# Changing a nanobody at its interface with MG134

The target was MG134, an uncharacterized protein from Mycoplasma genitalium: MSFKKIAEMMRQAERETKKKTLAFEQQAFEYNYKNGAIKITILGDLTLKSINIDPVLIDASDKVILEEMIIEATNEAVSDVKTKYDNLVEKTMPKVPGLF

The starting binder was a 116-residue nanobody: EVKLVESGGGLVQPGGSLRLSCAASGSLSSIKIVGWYRQTPGKQRDLVADIILKGRIYYGDSVKGRFTISRDNTKNTVYLQMNSLKPEDTAVYYCYGRITLENQYWGQGTQVTVSS

This is the structural model for those sequences.
């Protein structure tokens, strides 16, 4: 296999990866914290689009625990999307014998 | 400081029932979230049931309608009644308590095995 063919394959892989990652960044994902307490919609670029909080959790006396639950739910959603993104990049990169 | 100790795990046939107990060393009234999670090898802990603040309860989808969480503040104990048990309910069950994000407590775990 020539150097020129390996280079062409790598350039094609870069274009394909960019197309897929741009599409992923616009994709919406839903995270359901404690199965209904807090629902988060987040894009693949980590932009939060919406937070839906179970109304029974909204009470001034519960402020601190609600804030903590929002932090936890948000961090879990972000972590999940980051893992999905990393898996996408890994799957779209070709394995080139002798180079990687 | 709070210590949580689970009991009631064991071997049961499909369709059977078990009742898990979690004894707390401190007052349950200071704990804002108390519940049960379960874990199979190689997987993360999954929500089974939580009681939050004013008694709002959240169940995992796979156990809703079959499992019931309750608490008895006079006995400082949280219970999990597990009915209609299935092989996929096989896991280590952990008692969980939270006062704040900085004050979270886990029990040692109790094995539940559902097998014919």
């Amino acid at each position: 296999m020539s150097f020129k063919k390996i280079a062409e394959m790598m350039r094609q892989a870069e274009r394909e990866t960019k197309k897929k990652t741009l599409a992923f960044e616009q994709q919406a994902f839903e995270y359901n914290y404690k199965n209904g307490a807090i629902k988060i919609t987040i894009l693949g670029d980590l932009t939060l689009k919406s937070i839906n909080i179970d109304p029974v959790l909204i009470d001034a006396s519960d402020k601190v625990i609600l804030e903590e639950m929002i932090i936890e739910a948000t961090n879990e959603a972000v972590s999940d999307v980051k893992t999905k993104y990393d898996n996408l990049v890994e799957k779209t990169m070709p394995k080139v014998p002798g180079l990687f | 400081e709070v210590k949580l100790v689970e009991s009631g795990g064991g071997l049961v046939q499909p369709g059977g029932s078990l009742r898990l107990s979690c004894a707390a060393s401190g007052s349950l009234s200071s704990i804002k979230i108390v519940g049960w999670y379960r874990q199979t090898p190689g997987k993360q802990r999954d929500l089974v049931a939580d009681i939050i603040l004013k008694g709002r309860i959240y169940y995992g989808d796979s156990v809703k309608g079959r499992f019931t969480i309750s608490r008895d503040n006079t006995k400082n104990t949280v219970y999990l009644q597990m009915n209609s048990l299935k092989p996929e309910d096989t896991a280590v069950y952990y008692c969980y308590g939270r006062i704040t994000l900085e004050n979270q407590y886990w029990g040692q775990g109790t094995q539940v095995t559902v097998s014919s």

All structures and binding effects described here came from computational prediction, not from experiment. Residues are numbered sequentially along each chain, not by an antibody scheme.

## The site

The target offered nonpolar helical residues (V56, L57, I65, M69) bordered by carboxylates (D54, D59, D62, E68, E72), along with a loop bearing K34 and N35. The nanobody's CDR1 lay against I65 and M69, CDR2 spanned the loops and nonpolar surface, and CDR3 reached E68 and E72. Framework residues also met K34 and N35.

Each design was compared with the parent, meaning the best design up to that point. Changes always refer to the binder and were carried forward only when a design became the new parent.

## K32G + I52F

This pair was expected to reduce affinity. In the parent, K32 of CDR1 rested on target I65, and I52 of CDR2 lay against target K34 and M69. Glycine removes a side chain and phenylalanine demands more room, but the design yielded no reliable binding geometry to show which mattered.

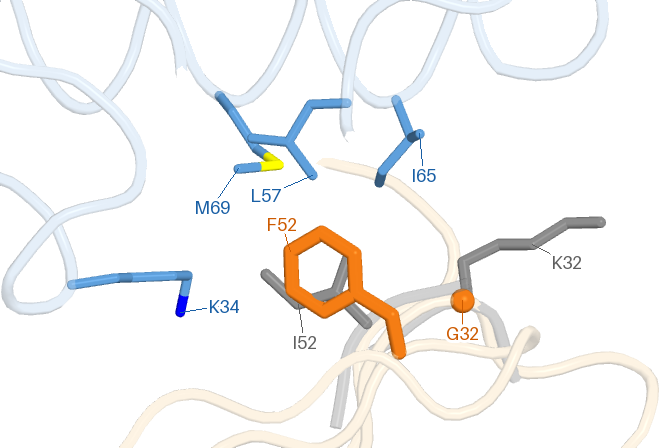
K32G and I52F overlaid on the parent's pose near target K34, L57, I65 and M69, with old side chains gray, new ones orange and target residues blue. The close-ups each come from a single predicted structure, whose polar contacts are dashed; the text goes by what most predictions agree on, which may be fewer bonds.

## L53P + Q104K

The design carrying L53P + Q104K scored above the starting nanobody and became the parent. In CDR2, proline kept the leucine's contact with target I65 but gave up D62. In CDR3, Q104 had lacked a steady partner, whereas lysine formed a salt bridge with target E72. Binder R56 also traded its bridge to target D54 for a hydrogen bond to the V56 backbone. The new charge pair or a stiffer CDR2 could each have helped.

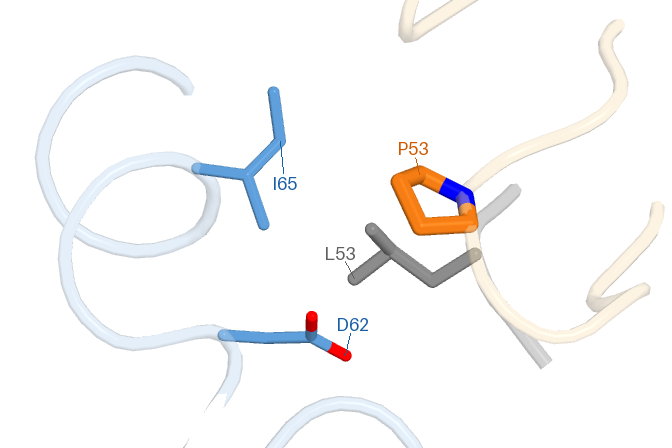
L53P beside target D62 and I65.

## D50N

D50N was expected to reduce affinity sharply. The aspartate in CDR2 had lain against target K34 and formed a salt bridge with it; with asparagine, the complex could not be modelled confidently. Because asparagine is similar in size but neutral, the lost charge was the likely cause.

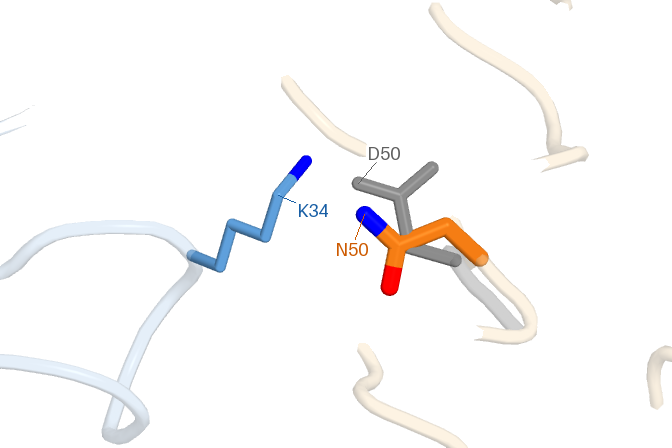
D50N superimposed on the parent's pose beside target K34.

## D50N + P53F

This combination scored far below the parent, with no dependable pose. It removed the charge facing target K34 and put a bulky ring where proline had touched target I65. D50N had been very damaging alone, so little could be learned about the phenylalanine.

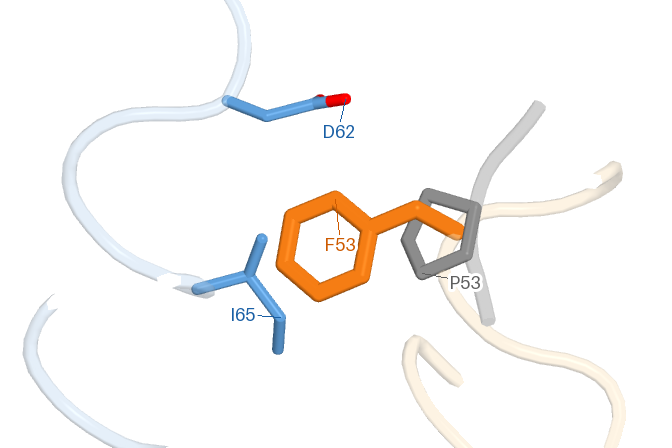
P53F superimposed on the parent's pose near target D62 and I65.

## P53I + R56Y

The P53I + R56Y design was expected to be a much weaker binder. Isoleucine extended the proline's I65 contact to target L57, D62 and M69. Tyrosine, also in CDR2, hydrogen-bonded to target D54 but lost the arginine's contacts with V56 and D62. The binder shifted, and its Y37, L47 and D50 all lost contacts with target K34. The local gains may have come at the expense of that anchorage.

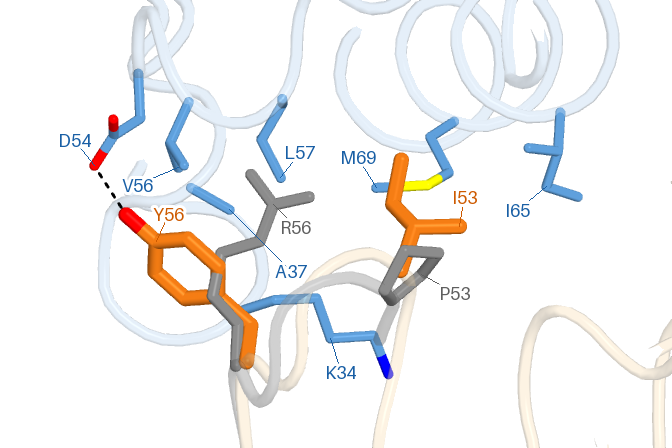
P53I and R56Y near target K34, D54, V56, L57, I65 and M69, with the parent laid onto the new pose.

## R98F

R98F was expected to enhance affinity, and this design became the parent. The CDR3 arginine had formed salt bridges with target E68 and E72; phenylalanine instead settled against I65 and E68. Covering nonpolar helix surface was apparently worth more than those bridges, perhaps because binder K104 already supplied a partner for E72.

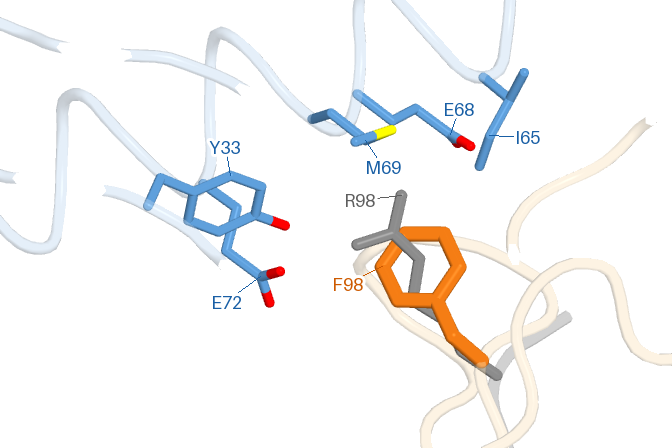
R98F among target Y33, I65, E68, M69 and E72.

## I31F + R56I

Together, these changes scored above the parent and were both carried forward. Position 31 in CDR1 had no steady target contact before or after. At position 56, arginine had by now been touching only target V56, while isoleucine met both V56 and L57. A branched hydrocarbon suits that nonpolar pair, although its contribution was not separated from that of I31F.

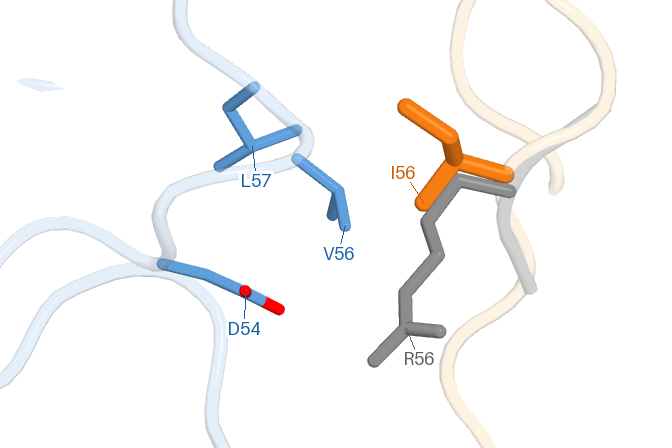
R56I next to target D54, V56 and L57.

## K54L

K54L was expected to weaken binding. The CDR2 lysine had bridged to target D59 and D62 and hydrogen-bonded to S61. Leucine could only rest on target A60, and binder Y58 lost contact with target K34 and L57. This acidic loop appeared to favor a positive, hydrogen-bonding side chain.

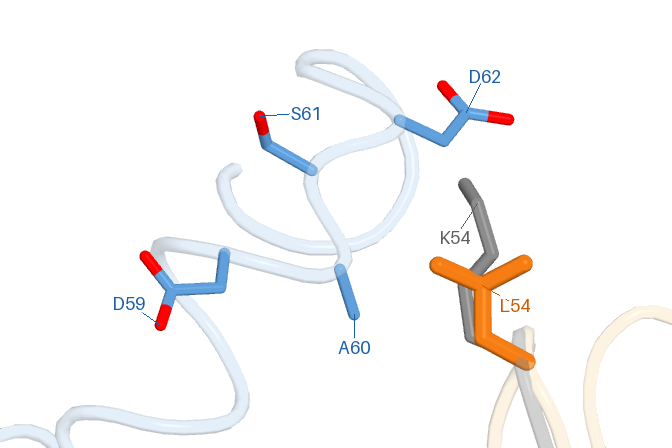
K54L at the target loop containing D59, A60, S61 and D62.

## D50A + I99V

A large drop in affinity was predicted for this design, which had no trustworthy pose. Alanine removed the carboxylate that paired with target K34, while valine shortened a CDR3 residue that only grazed target E68. The earlier D50N result made the missing charge the likelier explanation.

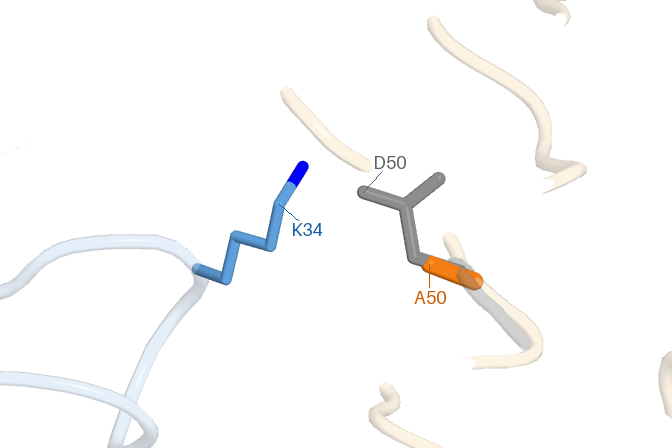
D50A overlaid on the parent's pose beside target K34.

## K32L + I33V

These neighboring CDR1 changes scored far below the parent. Leucine still touched target I65 but could not keep the salt bridge K32 now made with E68. Valine also kept I65 but no longer reached M69. Binder K54 lost its bridges to target D59 and D62 as well, suggesting that the disturbance spread into CDR2.

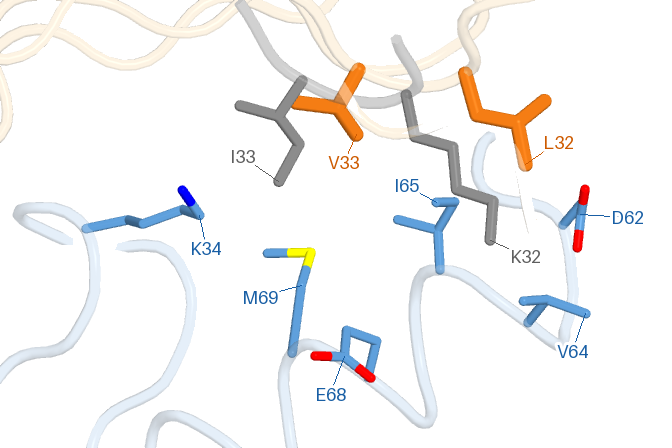
K32L and I33V near target D62, V64, I65, E68 and M69.

## I56Y + L101H

This design was expected to be a weaker binder. Tyrosine retained target V56 but lost the isoleucine's contact with L57. In CDR3, L101 had covered target E68, I71 and E72; histidine stayed against the latter two and hydrogen-bonded to E68. Binder K32 lost its bridge to target E68, and binder I52 left target M69. The new hydrogen bonds apparently did not offset these losses.

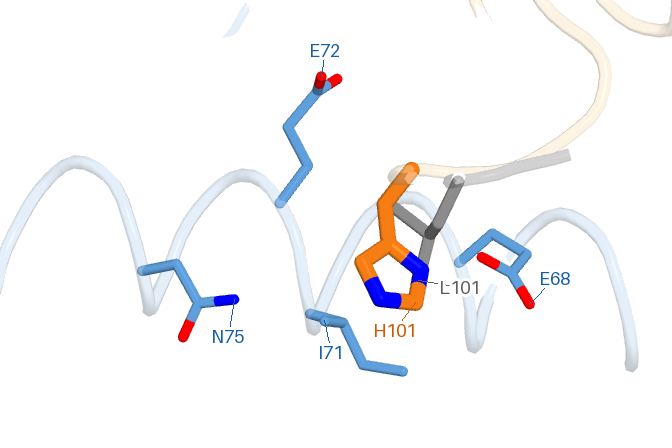
L101H alongside target E68, I71, E72 and N75.

## I52Q

On its own, I52Q was expected to reduce affinity greatly. Glutamine still touched target M69, but placed a polar amide against a nonpolar side chain. Despite new salt bridges elsewhere, binder I33 lost target M69, Y37 lost its hydrogen bond to target K34, and K32 switched from target E68 to D62. Isoleucine probably helped seat the surrounding interface.

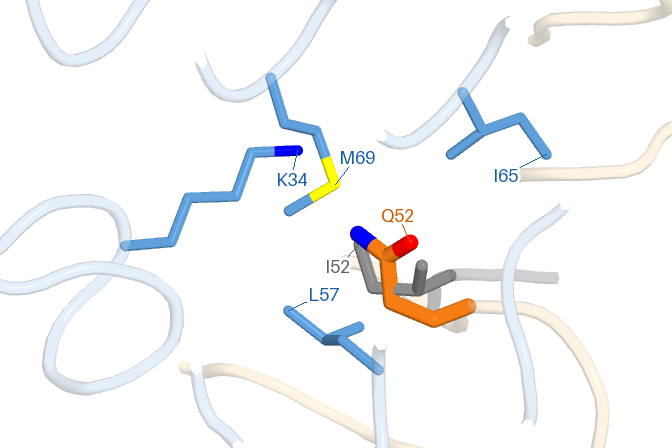
I52Q among target K34, L57, I65 and M69.

## L101R + K104Q

The parent scored above this CDR3 variant. Arginine gained a salt bridge with target E68 but gave up the leucine's contacts with I71 and E72, while glutamine erased the bridge from position 104 to E72. Binder K32 also lost target E68, possibly through competition with the arginine. Either change could have accounted for the decline.

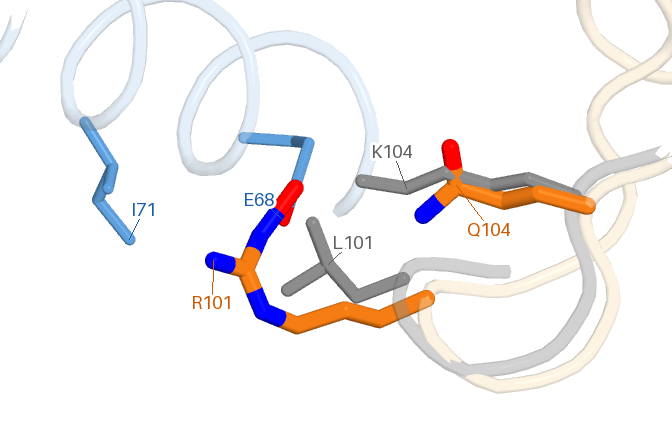
L101R and K104Q with target E68 and I71, the parent being laid onto the new pose.

## I52T + Y58L

With these CDR2 changes, the design was expected to be a far weaker binder, and its placement was uncertain. Threonine put a smaller, more polar group at the contact with target M69. Leucine removed a tyrosine that had spread across target K34, G36, A37 and L57 and hydrogen-bonded to D54. Both losses were plausible causes.

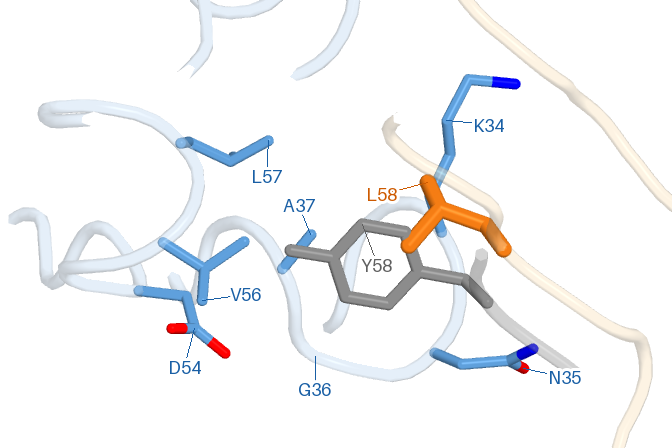
Y58L near target K34, N35, G36, A37, D54, V56 and L57.

## D50E + P53I

D50E + P53I scored well below the parent, by a large margin. Glutamate preserved the salt bridge with target K34, and isoleucine preserved the contact with I65, so these contacts did not explain the outcome. Elsewhere, binder K32, I33 and K54 lost target E68, M69 and D59, respectively. A longer acid or the loss of proline may have displaced the loops.

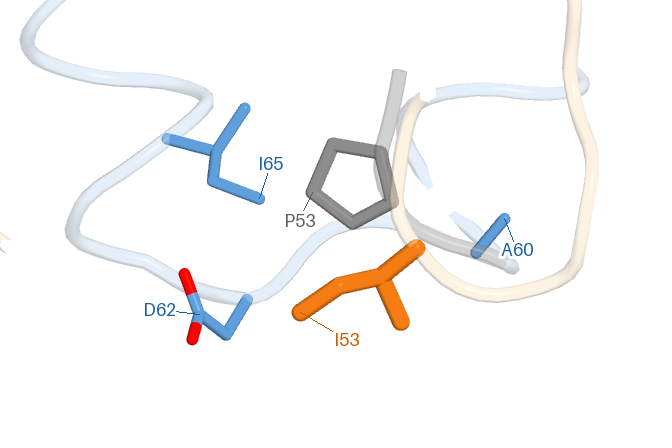
P53I beside target A60, D62 and I65.

## Y59K

Y59K was expected to leave affinity about the same, and the parent was retained. This CDR2 position hydrogen-bonded to target N35 through its backbone, which lysine did equally, probably explaining the tolerance.

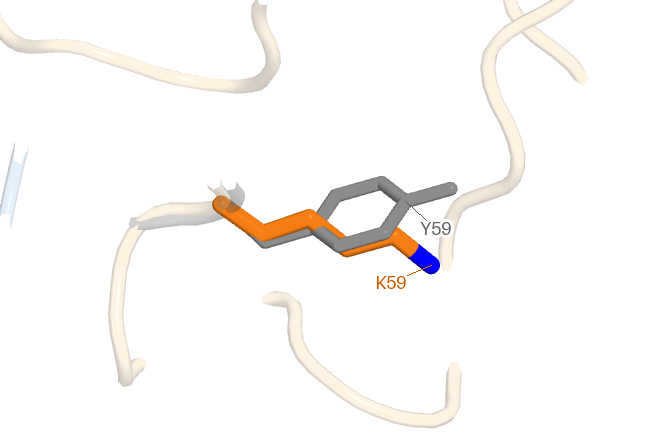
Y59K, with no target residue close enough to be drawn.

## I99L

The I99L design scored about level with the parent and was not adopted. Isoleucine in CDR3 had only brushed target E68, and leucine made no steady contact, so little interface was at stake.

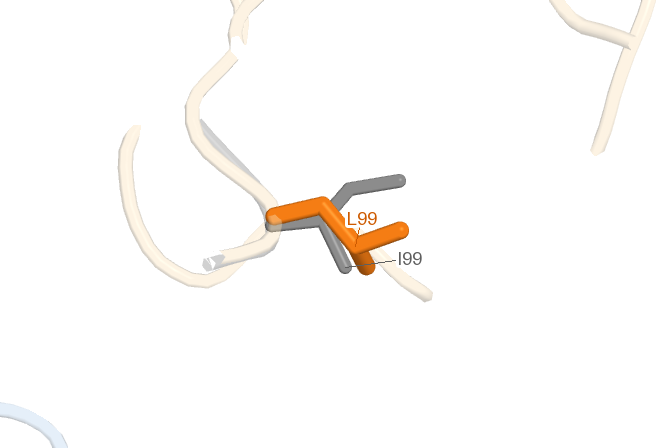
I99L, with no target residue near enough to appear.

## The resulting design

The best design combined I31F, L53P, R56I, R98F and Q104K. It scored far above the starting nanobody and had a confidently predicted interface.

Its sequence was: EVKLVESGGGLVQPGGSLRLSCAASGSLSSFKIVGWYRQTPGKQRDLVADIIPKGIIYYGDSVKGRFTISRDNTKNTVYLQMNSLKPEDTAVYYCYGFITLENKYWGQGTQVTVSS

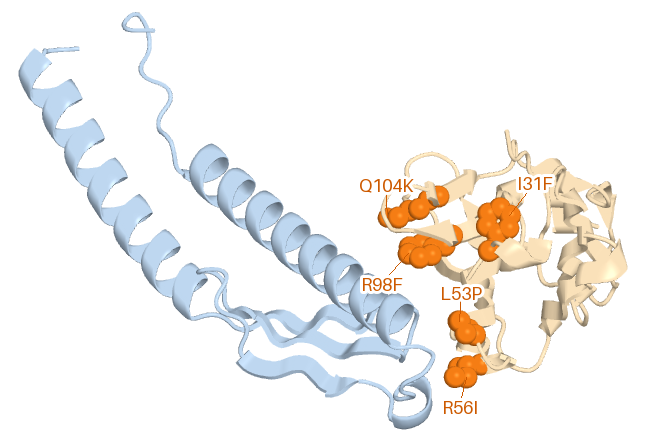
The final complex, with the target pale blue, the binder pale orange and side chains that differ from the start as orange spheres.

## What the target wants

The predictions favored nonpolar coverage of the target's helices, bordered by matched charges. Single changes gave the clearest evidence: binder position 50 preferred aspartate facing target K34, position 52 isoleucine against M69, position 54 lysine facing D59 and D62, and position 98 phenylalanine on I65 and E68.

Paired changes gave less certain support for the rest. On the binder, I33 and P53 suited target I65, I56 suited target V56 and L57, and L101 suited target I71. Binder Y58 supplied a broad ring and a hydrogen bond to target D54, while K32 and K104 complemented target E68 and E72. Positions 59 and 99 tolerated the alternatives tried.

The predictions argued against neutralizing position 50, making position 52 polar, or removing the charge at position 54. They also disfavored designs that gained local contacts while loosening the binder's hold on target K34 or M69.